Client: How does a binder cover exposed aromatic rings while also satisfying the charged and polar groups between them? That is the problem at this site on the signal recognition particle 9 kDa protein, and my binder is a nanobody.

The target sequence is: MYIEDWDEFYDKSEQLYRTDPKRTRFSFKFRHVEGKVVLKVTNDTVNLKFQTDKENDFKRIDQINSLFFRLTTEQ

The starting nanobody is: EVQLVESGGGLVQTGDSLRLSCAASGSYSSLDIMAWFRQAPGKQRELVARVSALGETYYADFAKVRFTISRDTAKQTVYLQMSSLRPEDTAVYYCAVFFLLEHYWGQGTQVTVSS

Structure prediction before any mutation:
Amino acid sequence: MYIEDWDEFYDKSEQLYRTDPKRTRFSFKFRHVEGKVVLKVTNDTVNLKFQTDKENDFKRIDQINSLFFRLTTEQ
Amino acid sequence: EVQLVESGGGLVQTGDSLRLSCAASGSYSSLDIMAWFRQAPGKQRELVARVSALGETYYADFAKVRFTISRDTAKQTVYLQMSSLRPEDTAVYYCAVFFLLEHYWGQGTQVTVSS
């Protein structure tokens, strides 16, 4: 499922991990022709996707990396 | 795969300063979060500080005043400058690298603070 709103993608990615932490994984894919990056969070049943352009991928990757840092280090 | 090697630990006295270093090697992303954790005997491992790829830092409350985290991207190295050390800072200090759901940990370096 492609989500067009970054805040929605961020929030749903957090929710997916909190619901299914053992199966949740992250990946990204470059679309070289378009200069885009696709971010994917999935547990094999739910598939969350967000497309960003290459200029903004650094900030968004840092934001989502900080999210998963917090989620994986909370007790 | 990333390998992390901590150094700079040792036995020091109350009030001393100490600088820990952690060198990363192997396949290493410049987009990661680098962090220091510590674990005292009988305690759970706890975050000391972290620094993002963009240079944003976060400190645990006990570390905010006395400890400083920094990174040298060219050397793939993260540092923890510790000052005004106290016996309660005695622990094994672990370097860690986080990229999304991938976590890498060092072997740890012992810091012992005597009264």
């Amino acid at each position: 499922m492609y989500i067009e709103d970054w805040d929605e993608f961020y929030d749903k990615s957090e929710q997916l991990y909190r619901t299914d932490p053992k199966r949740t994984r992250f990946s990204f894919k470059f679309r070289h022709v378009e200069g885009k990056v696709v971010l994917k969070v999935t547990n094999d049943t739910v598939n969350l996707k967000f497309q960003t352009d290459k200029e903004n991928d650094f900030k968004r990757i840092d934001q989502i990396n900080s999210l998963f840092f917090r989620l994986t280090t909370e007790q | 795969e990333v390998q992390l090697v901590e150094s700079g630990g040792g036995l020091v006295q109350t009030g001393d300063s100490l600088r820990l270093s952690c060198a990363a090697s192997g396949s290493y992303s410049s987009l990661d979060i680098m962090a220091w954790f510590r674990q005292a005997p009988g305690k759970q491992r706890e975050l000391v500080a972290r620094v993002s790829a963009l240079g944003e830092t976060y400190y645990a409350d006990f570390a905010k005043v006395r400890f400083t985290i920094s990174r040298d991207t060219a050397k793939q190295t993260v540092y923890l400058q510790m000052s005004s050390l106290r016996p309660e800072d005695t622990a094994v200090y672990y370097c860690a690298v986080f990229f999304l759901l991938e976590h890498y940990w060092g072997q740890g370096t012992q810091v012992t603070v005597s009264s």

Consultant: All structures and binding effects discussed here are computed, not measured at the bench. Numbering runs sequentially along each chain, without an antibody scheme.

Initially, target F69 is surrounded by binder I33, A35, F37, L47, R50 and F98. Binder L31 in CDR1 and L54 in CDR2 share target F58, while CDR3 reaches the strand carrying target R25, F26 and F28. Each mutant is compared with the parent, meaning the best design so far.

Client: Comment on whether I33→N favours or disfavours binding.

Consultant: It is predicted to disfavour binding. In CDR1, I33 rests against target N65, S66 and F69, whereas the mutant has no reliable placement. Asparagine probably covers the ring poorly in these surroundings.

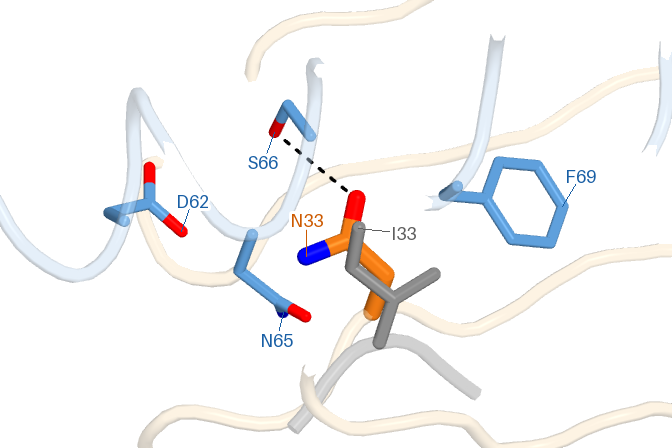
I33→N beside target D62, N65, S66 and F69, with the old side chain gray, the new one orange and target residues blue. The close-ups each come from a single predicted structure, whose polar contacts are dashed; the discussion ignores those that don't recur across predictions.

Client: If the binder carried I33→M + R50→Y + E56→T, would binding get stronger?

Consultant: No, predicted binding stays about the same, so the parent stands. M33 keeps target S66 and F69 but loses N65, and Y50 meets F69 as arginine does. T56 removes a negative charge near target D62. Binder A53 gains a backbone hydrogen bond while L31 loses one, so gains and losses may cancel.

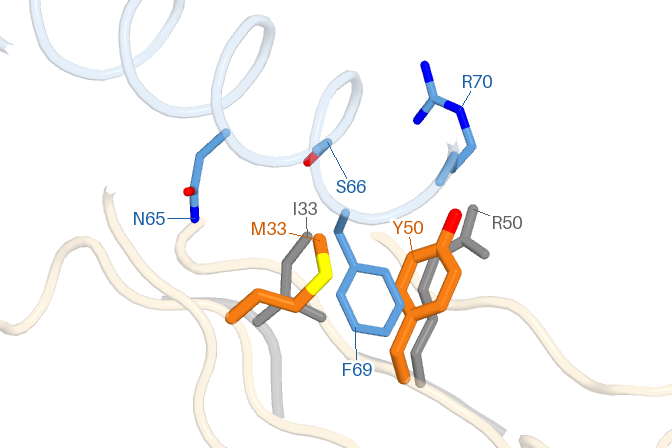
I33→M and R50→Y with target N65, S66, F69 and R70.

Client: Does S52→T + F98→H + H103→N bind less or more avidly than the parent?

Consultant: More avidly, by prediction, and it becomes the parent. T52 hydrogen-bonds to target D62, which serine only grazes. In CDR3, H98 gives up target T73 but lies against F68 and F69 and bonds to the backbone of N65 and F69. N103 preserves the hydrogen bond to target T72. Better polar pairing is a plausible explanation, though this mutant cannot apportion the credit.

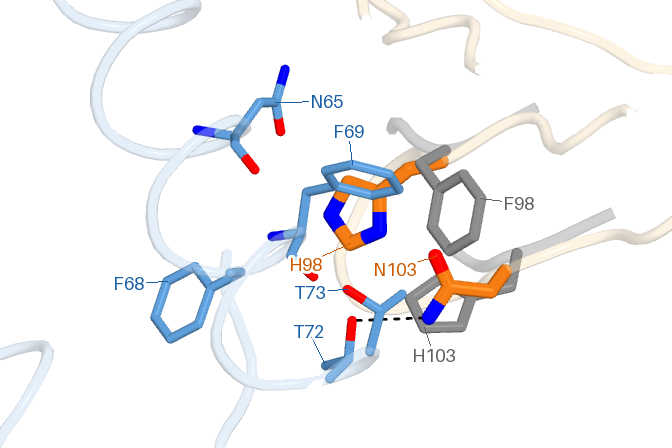
F98→H and H103→N with target N65, F68, F69, T72 and T73.

Client: What consequence does L31→P + L101→S + N103→Q have for binding?

Consultant: Predicted binding becomes far weaker, with no dependable pose. In the parent, L31 touches target F28, F58 and I61, L101 touches target Y17, R25, F26 and F68, and N103 bonds to target T72. Proline may distort CDR1, serine removes nonpolar surface, and glutamine displaces the amide. Any could contribute.

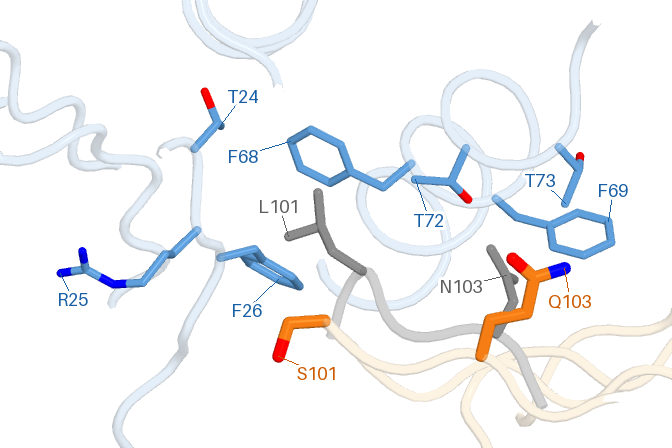
L101→S and N103→Q laid onto the parent's pose, near target R25, F26, F68 and T72.

Client: True or false: R50→H changes binding very little.

Consultant: True, in the predictions, and arginine stays. Histidine at this CDR2 position leans on target F69 just as arginine does, suggesting that either flat group can cover the ring.

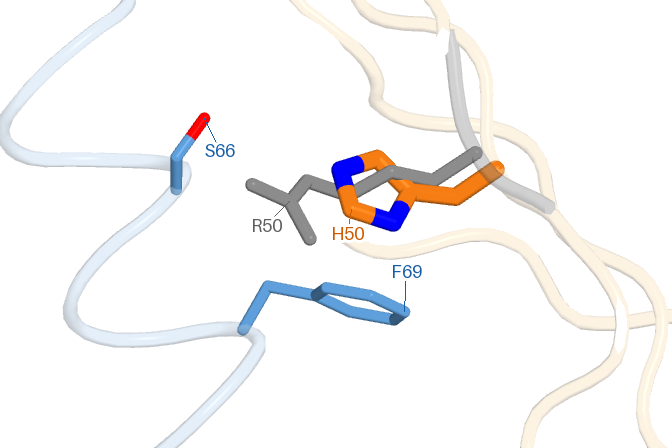
R50→H with target S66 and F69.

Client: Does R50→Y favour or disfavour binding?

Consultant: It is predicted to favour binding and is carried forward. Tyrosine keeps the contact with target F69 and adds a hydrogen bond to R70, while the backbone of binder A53 bonds to target D62. A neutral ring with a hydroxyl probably suits the neighbouring target arginine better than another positive charge does.

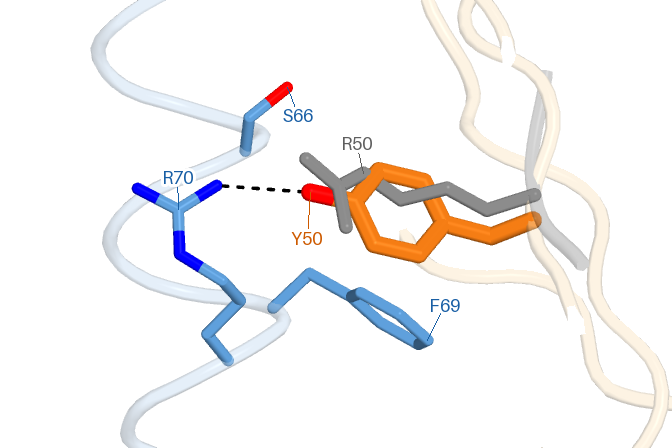
R50→Y with target S66, F69 and R70.

Client: Would Y50→W + L54→S + L101→V make binding stronger?

Consultant: No, it is expected to weaken greatly. W50 touches target S66, F69 and R70 but lacks the hydrogen bond. S54 bonds to target D62 while abandoning F58 and K59, and V101 no longer reaches target Y17 or F26. Shrinking both leucines probably uncovers aromatic surface in separate parts of the site.

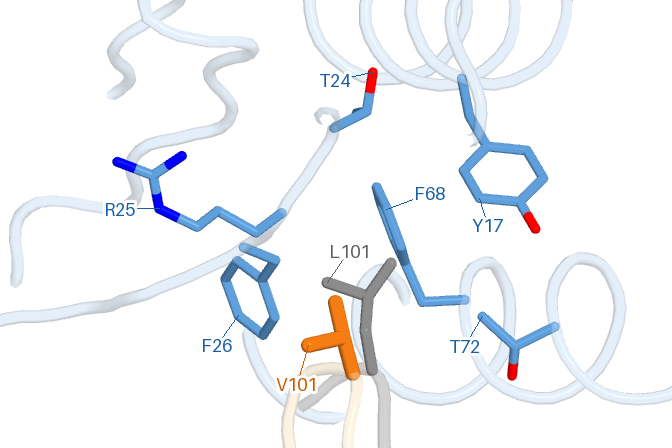
L101→V with target Y17, R25, F26 and F68.

Client: Is I33→L + L54→F + L100→V a less or more avid binder than the parent?

Consultant: Less avid, as modelled. L33 loses target N65, F54 loses target K59, and V100 in CDR3 loses target F28. New backbone hydrogen bonds to target D62 and N65 apparently do not compensate. All the replacements remain hydrophobic, which suggests that shape matters here.

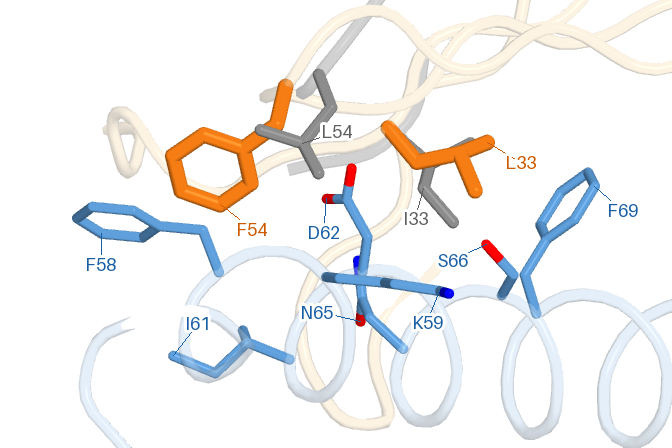
L54→F and I33→L with target F58, K59, D62, N65 and F69.

Client: What does Y50→F + L100→Y + L101→M do to binding?

Consultant: Computed binding becomes weaker. Without a hydroxyl, F50 touches target R70 but cannot keep the hydrogen bond. Y100 only brushes the target where leucine sits against target F26 and F28, and M101 loses target Y17. Both the missing bond and a looser CDR3 fit may count.

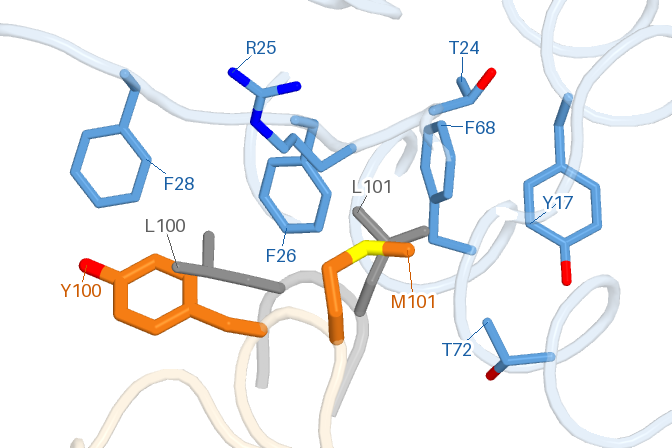
L101→M and L100→Y with target Y17, F26, F28 and F68.

Client: True or false: H98→F makes little difference to binding.

Consultant: False; predicted binding deteriorates sharply, and no convincing complex emerges. Phenylalanine cannot reproduce histidine's hydrogen bonds to the target backbone at N65 and F69, a likely cause. The starting design does dock with F98, so the size of this penalty seems to depend on the intervening replacements.

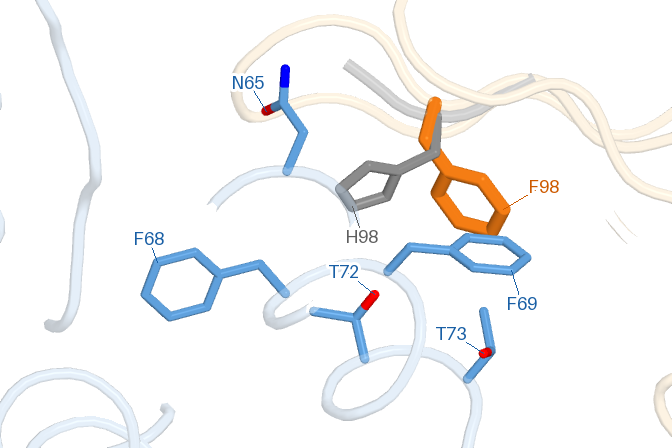
H98→F laid onto the parent's pose, near target N65, F68 and F69.

Client: Comment on whether T52→H + L54→Y + L101→N favours binding.

Consultant: The prediction is that it disfavours binding. H52 shifts its hydrogen bond from target D62 to S66, and Y54 retains only target F58. N101 bonds to the backbone of target F26 but leaves Y17 and F68. An amide may be poor compensation for leucine among those rings, although its effect is not isolated.

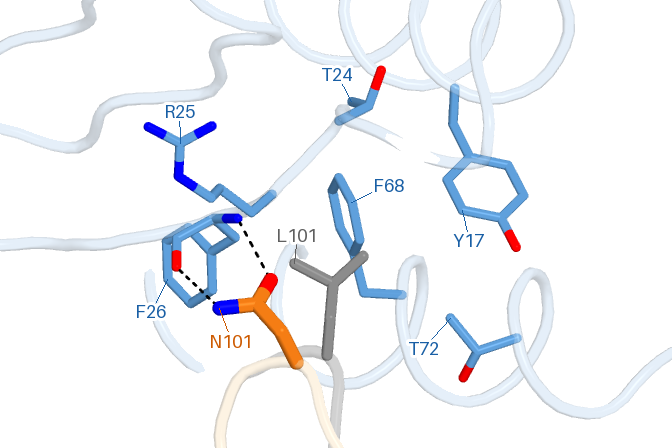
L101→N with target Y17, R25, F26 and F68.

Client: If the present parent carried I33→N, would binding strengthen?

Consultant: No, it is predicted to weaken greatly. Again the mutant cannot be placed with confidence. Isoleucine's nonpolar contact with target N65, S66 and F69 appears important in this parent too, where binder Y50 shares that ring.

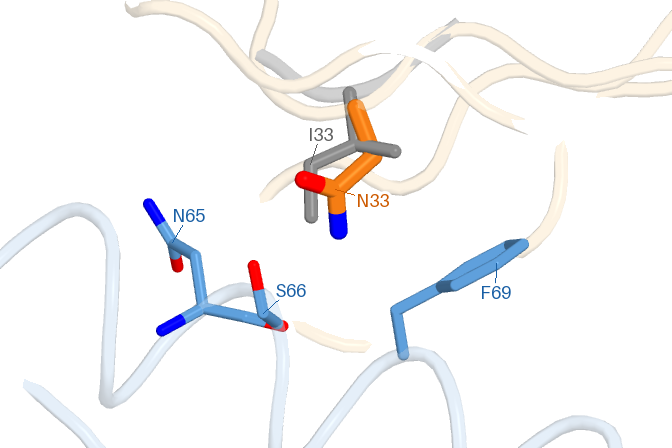
I33→N laid onto the parent's pose, near target N65, S66 and F69.

Client: Does L31→F + L101→F + N103→G bind less or more avidly?

Consultant: Far less avidly, by prediction, and there is no trustworthy structure to inspect. The rings might crowd the spaces that the leucines fill, and glycine removes the side chain that bonds to target T72. No single replacement can be blamed.

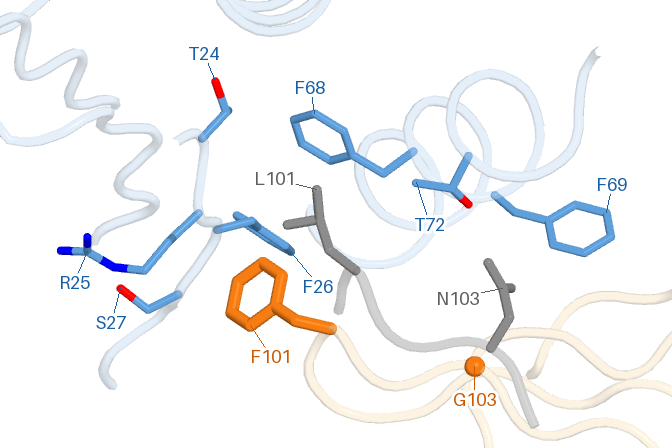
L101→F and N103→G laid onto the parent's pose, near target R25, F26, F68 and T72.

Client: What consequence does L54→V have?

Consultant: Essentially none for predicted binding, and leucine stays. The shorter valine keeps target D62 but loses F58 and K59. Those lost contacts therefore seem dispensable, which cautions against blaming position 54 for the earlier combined losses.

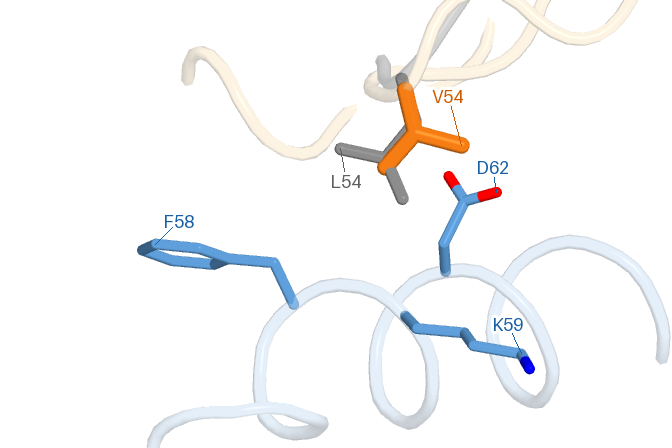
L54→V with target F58, K59 and D62.

Client: True or false: D32→W changes binding very little.

Consultant: False; modelled binding improves, and W32 joins the parent. Neither residue at this CDR1 position makes lasting contact with the target. Elsewhere, binder Y28 gains target F28, binder H98 settles against target N65, and binder L101 gains target T24. An indirect effect on the loops is possible, but the contacts do not establish a cause.

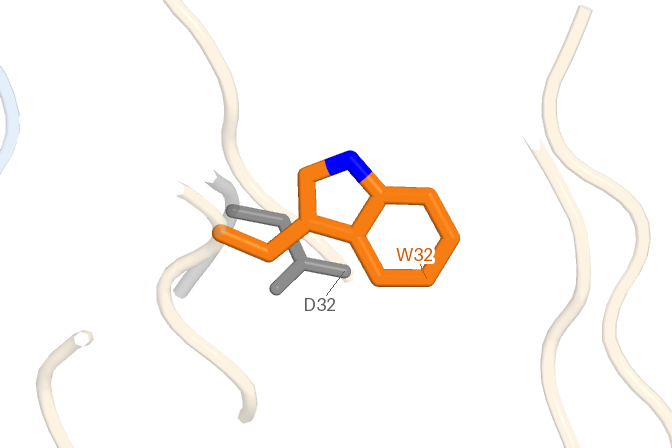
D32→W, with no target residue near enough to draw.

Client: Is T52→L + L54→I + L101→F favourable or unfavourable for binding?

Consultant: Unfavourable, as computed. L52 only skims target D62 and S66, as threonine does in this parent. I54 loses target K59 but gains a backbone bond to D62, while F101 exchanges target F26 for T72. Binder Y50 also loses its hydrogen bond to target R70, so the new shapes may disturb the fit beyond their neighbours.

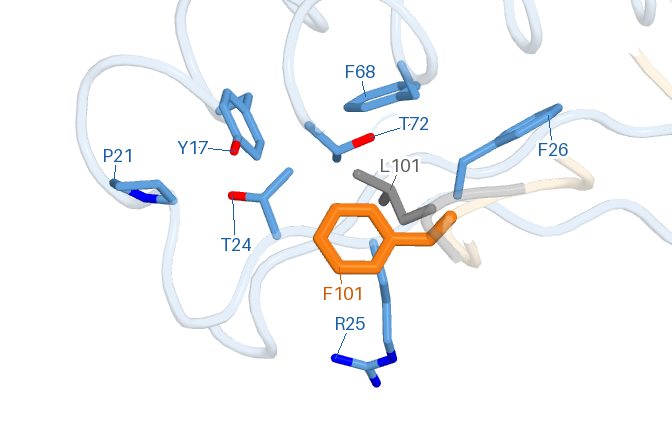
L101→F with target Y17, T24, R25, F26, F68 and T72.

Client: With I33→N + Y50→R + A53→G, would binding get stronger?

Consultant: Yes, it is predicted to strengthen, and this mutant becomes the parent. N33 keeps isoleucine's contacts with target N65, S66 and F69 and adds a hydrogen bond to D62. G53 loses target F58 but keeps its backbone bond to D62, which the backbone of binder L54 now also engages. R50 holds target F69 without bonding to R70, and binder H98 loses its bonds to the target backbone.

Asparagine alone is unfavourable in both earlier settings, and so is arginine relative to tyrosine. Perhaps the CDR2 replacements give N33 room to reach target D62, but the gain belongs to the combination.

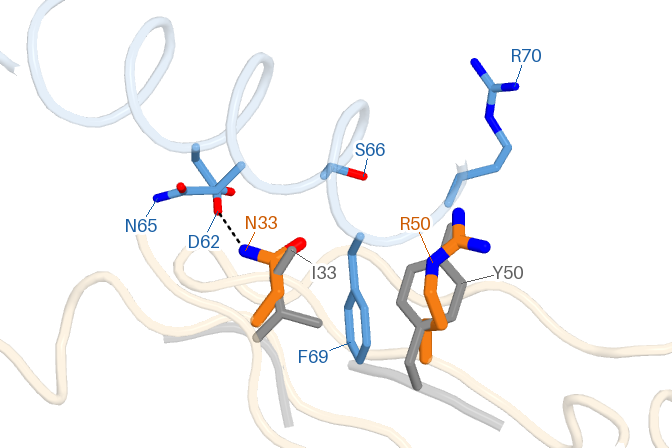
I33→N and Y50→R with target D62, N65, S66, F69 and R70.

Client: Tell me whether L31→F + G53→A + L54→Y binds less or more avidly.

Consultant: More avidly, according to the prediction, and all are carried forward. F31 keeps target F28 and F58 and also reaches I61. A53 regains target F58, while Y54 preserves leucine's contacts with target F58, K59 and D62. Both backbone bonds to D62 survive. Fuller enclosure of target F58 is a plausible reason, and binder N33 evidently does not require glycine at 53 here.

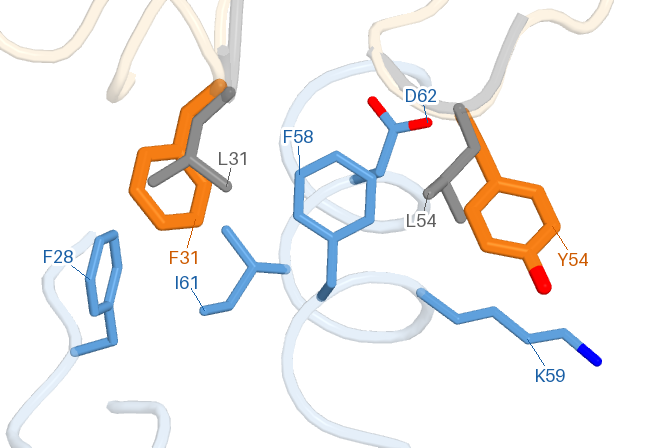
L31→F and L54→Y with target F28, F58, K59, I61 and D62.

Client: What follows for binding from A53→K + H98→Y + N103→T?

Consultant: Predicted binding becomes far weaker. K53 forms a salt bridge with target D62 but leaves F58. Y98 trades target N65 and F68 for T73, and T103 loses target F69 and T72. The binder shifts, and its N33 no longer bonds to target D62. The new charge pair apparently cannot offset the disrupted fit.

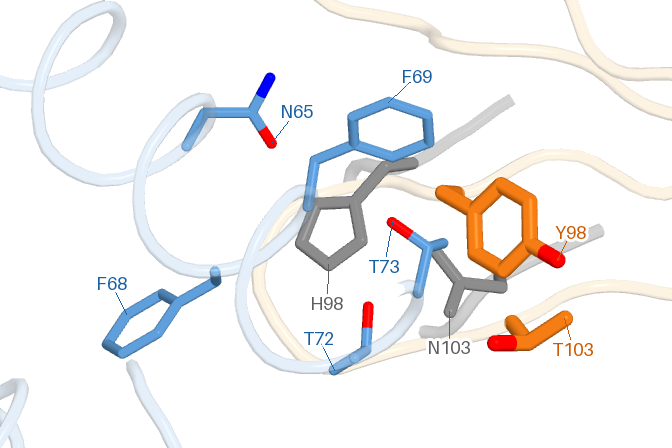
H98→Y and N103→T with target N65, F68, F69, T72 and T73.

Client: Which design is best overall?

Consultant: The one carrying L31→F + D32→W + I33→N + S52→T + L54→Y + F98→H + H103→N, with R50 and A53 back as they began. It is predicted to bind far better than the start, with a confidently modelled interface.

Its sequence is: EVQLVESGGGLVQTGDSLRLSCAASGSYSSFWNMAWFRQAPGKQRELVARVTAYGETYYADFAKVRFTISRDTAKQTVYLQMSSLRPEDTAVYYCAVHFLLENYWGQGTQVTVSS

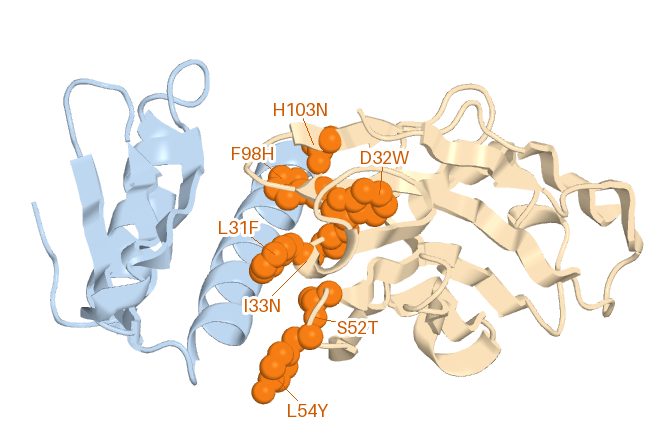
The whole final complex, with the target pale blue, the binder pale orange and side chains that differ from the start as orange spheres.

Client: What does this target want from a binder?

Consultant: The predictions favour close cover of its aromatic rings, bordered by neutral hydrogen-bonding groups. Binder F31, A53 and Y54 enclose target F58, while binder A35, F37, R50, A96 and H98 surround target F69. Leucines at binder 100 and 101 suit the patch around target Y17, F26, F28 and F68. Every mutant altering them fares worse, though always alongside other replacements.

For polar partners, the predictions favour binder N33, T52 and the CDR2 backbone around target D62, and binder N103 beside target T72. Single replacements support histidine at binder 98, tryptophan at 32 and, in an earlier parent, tyrosine at 50.

They argue against phenylalanine, and possibly tyrosine, at binder 98, against small or polar residues at 101, and against gaining a salt bridge at the expense of existing contacts. Asparagine at 33 is favoured only when introduced with neighbouring changes, so each side chain needs judging in the parent that carries it.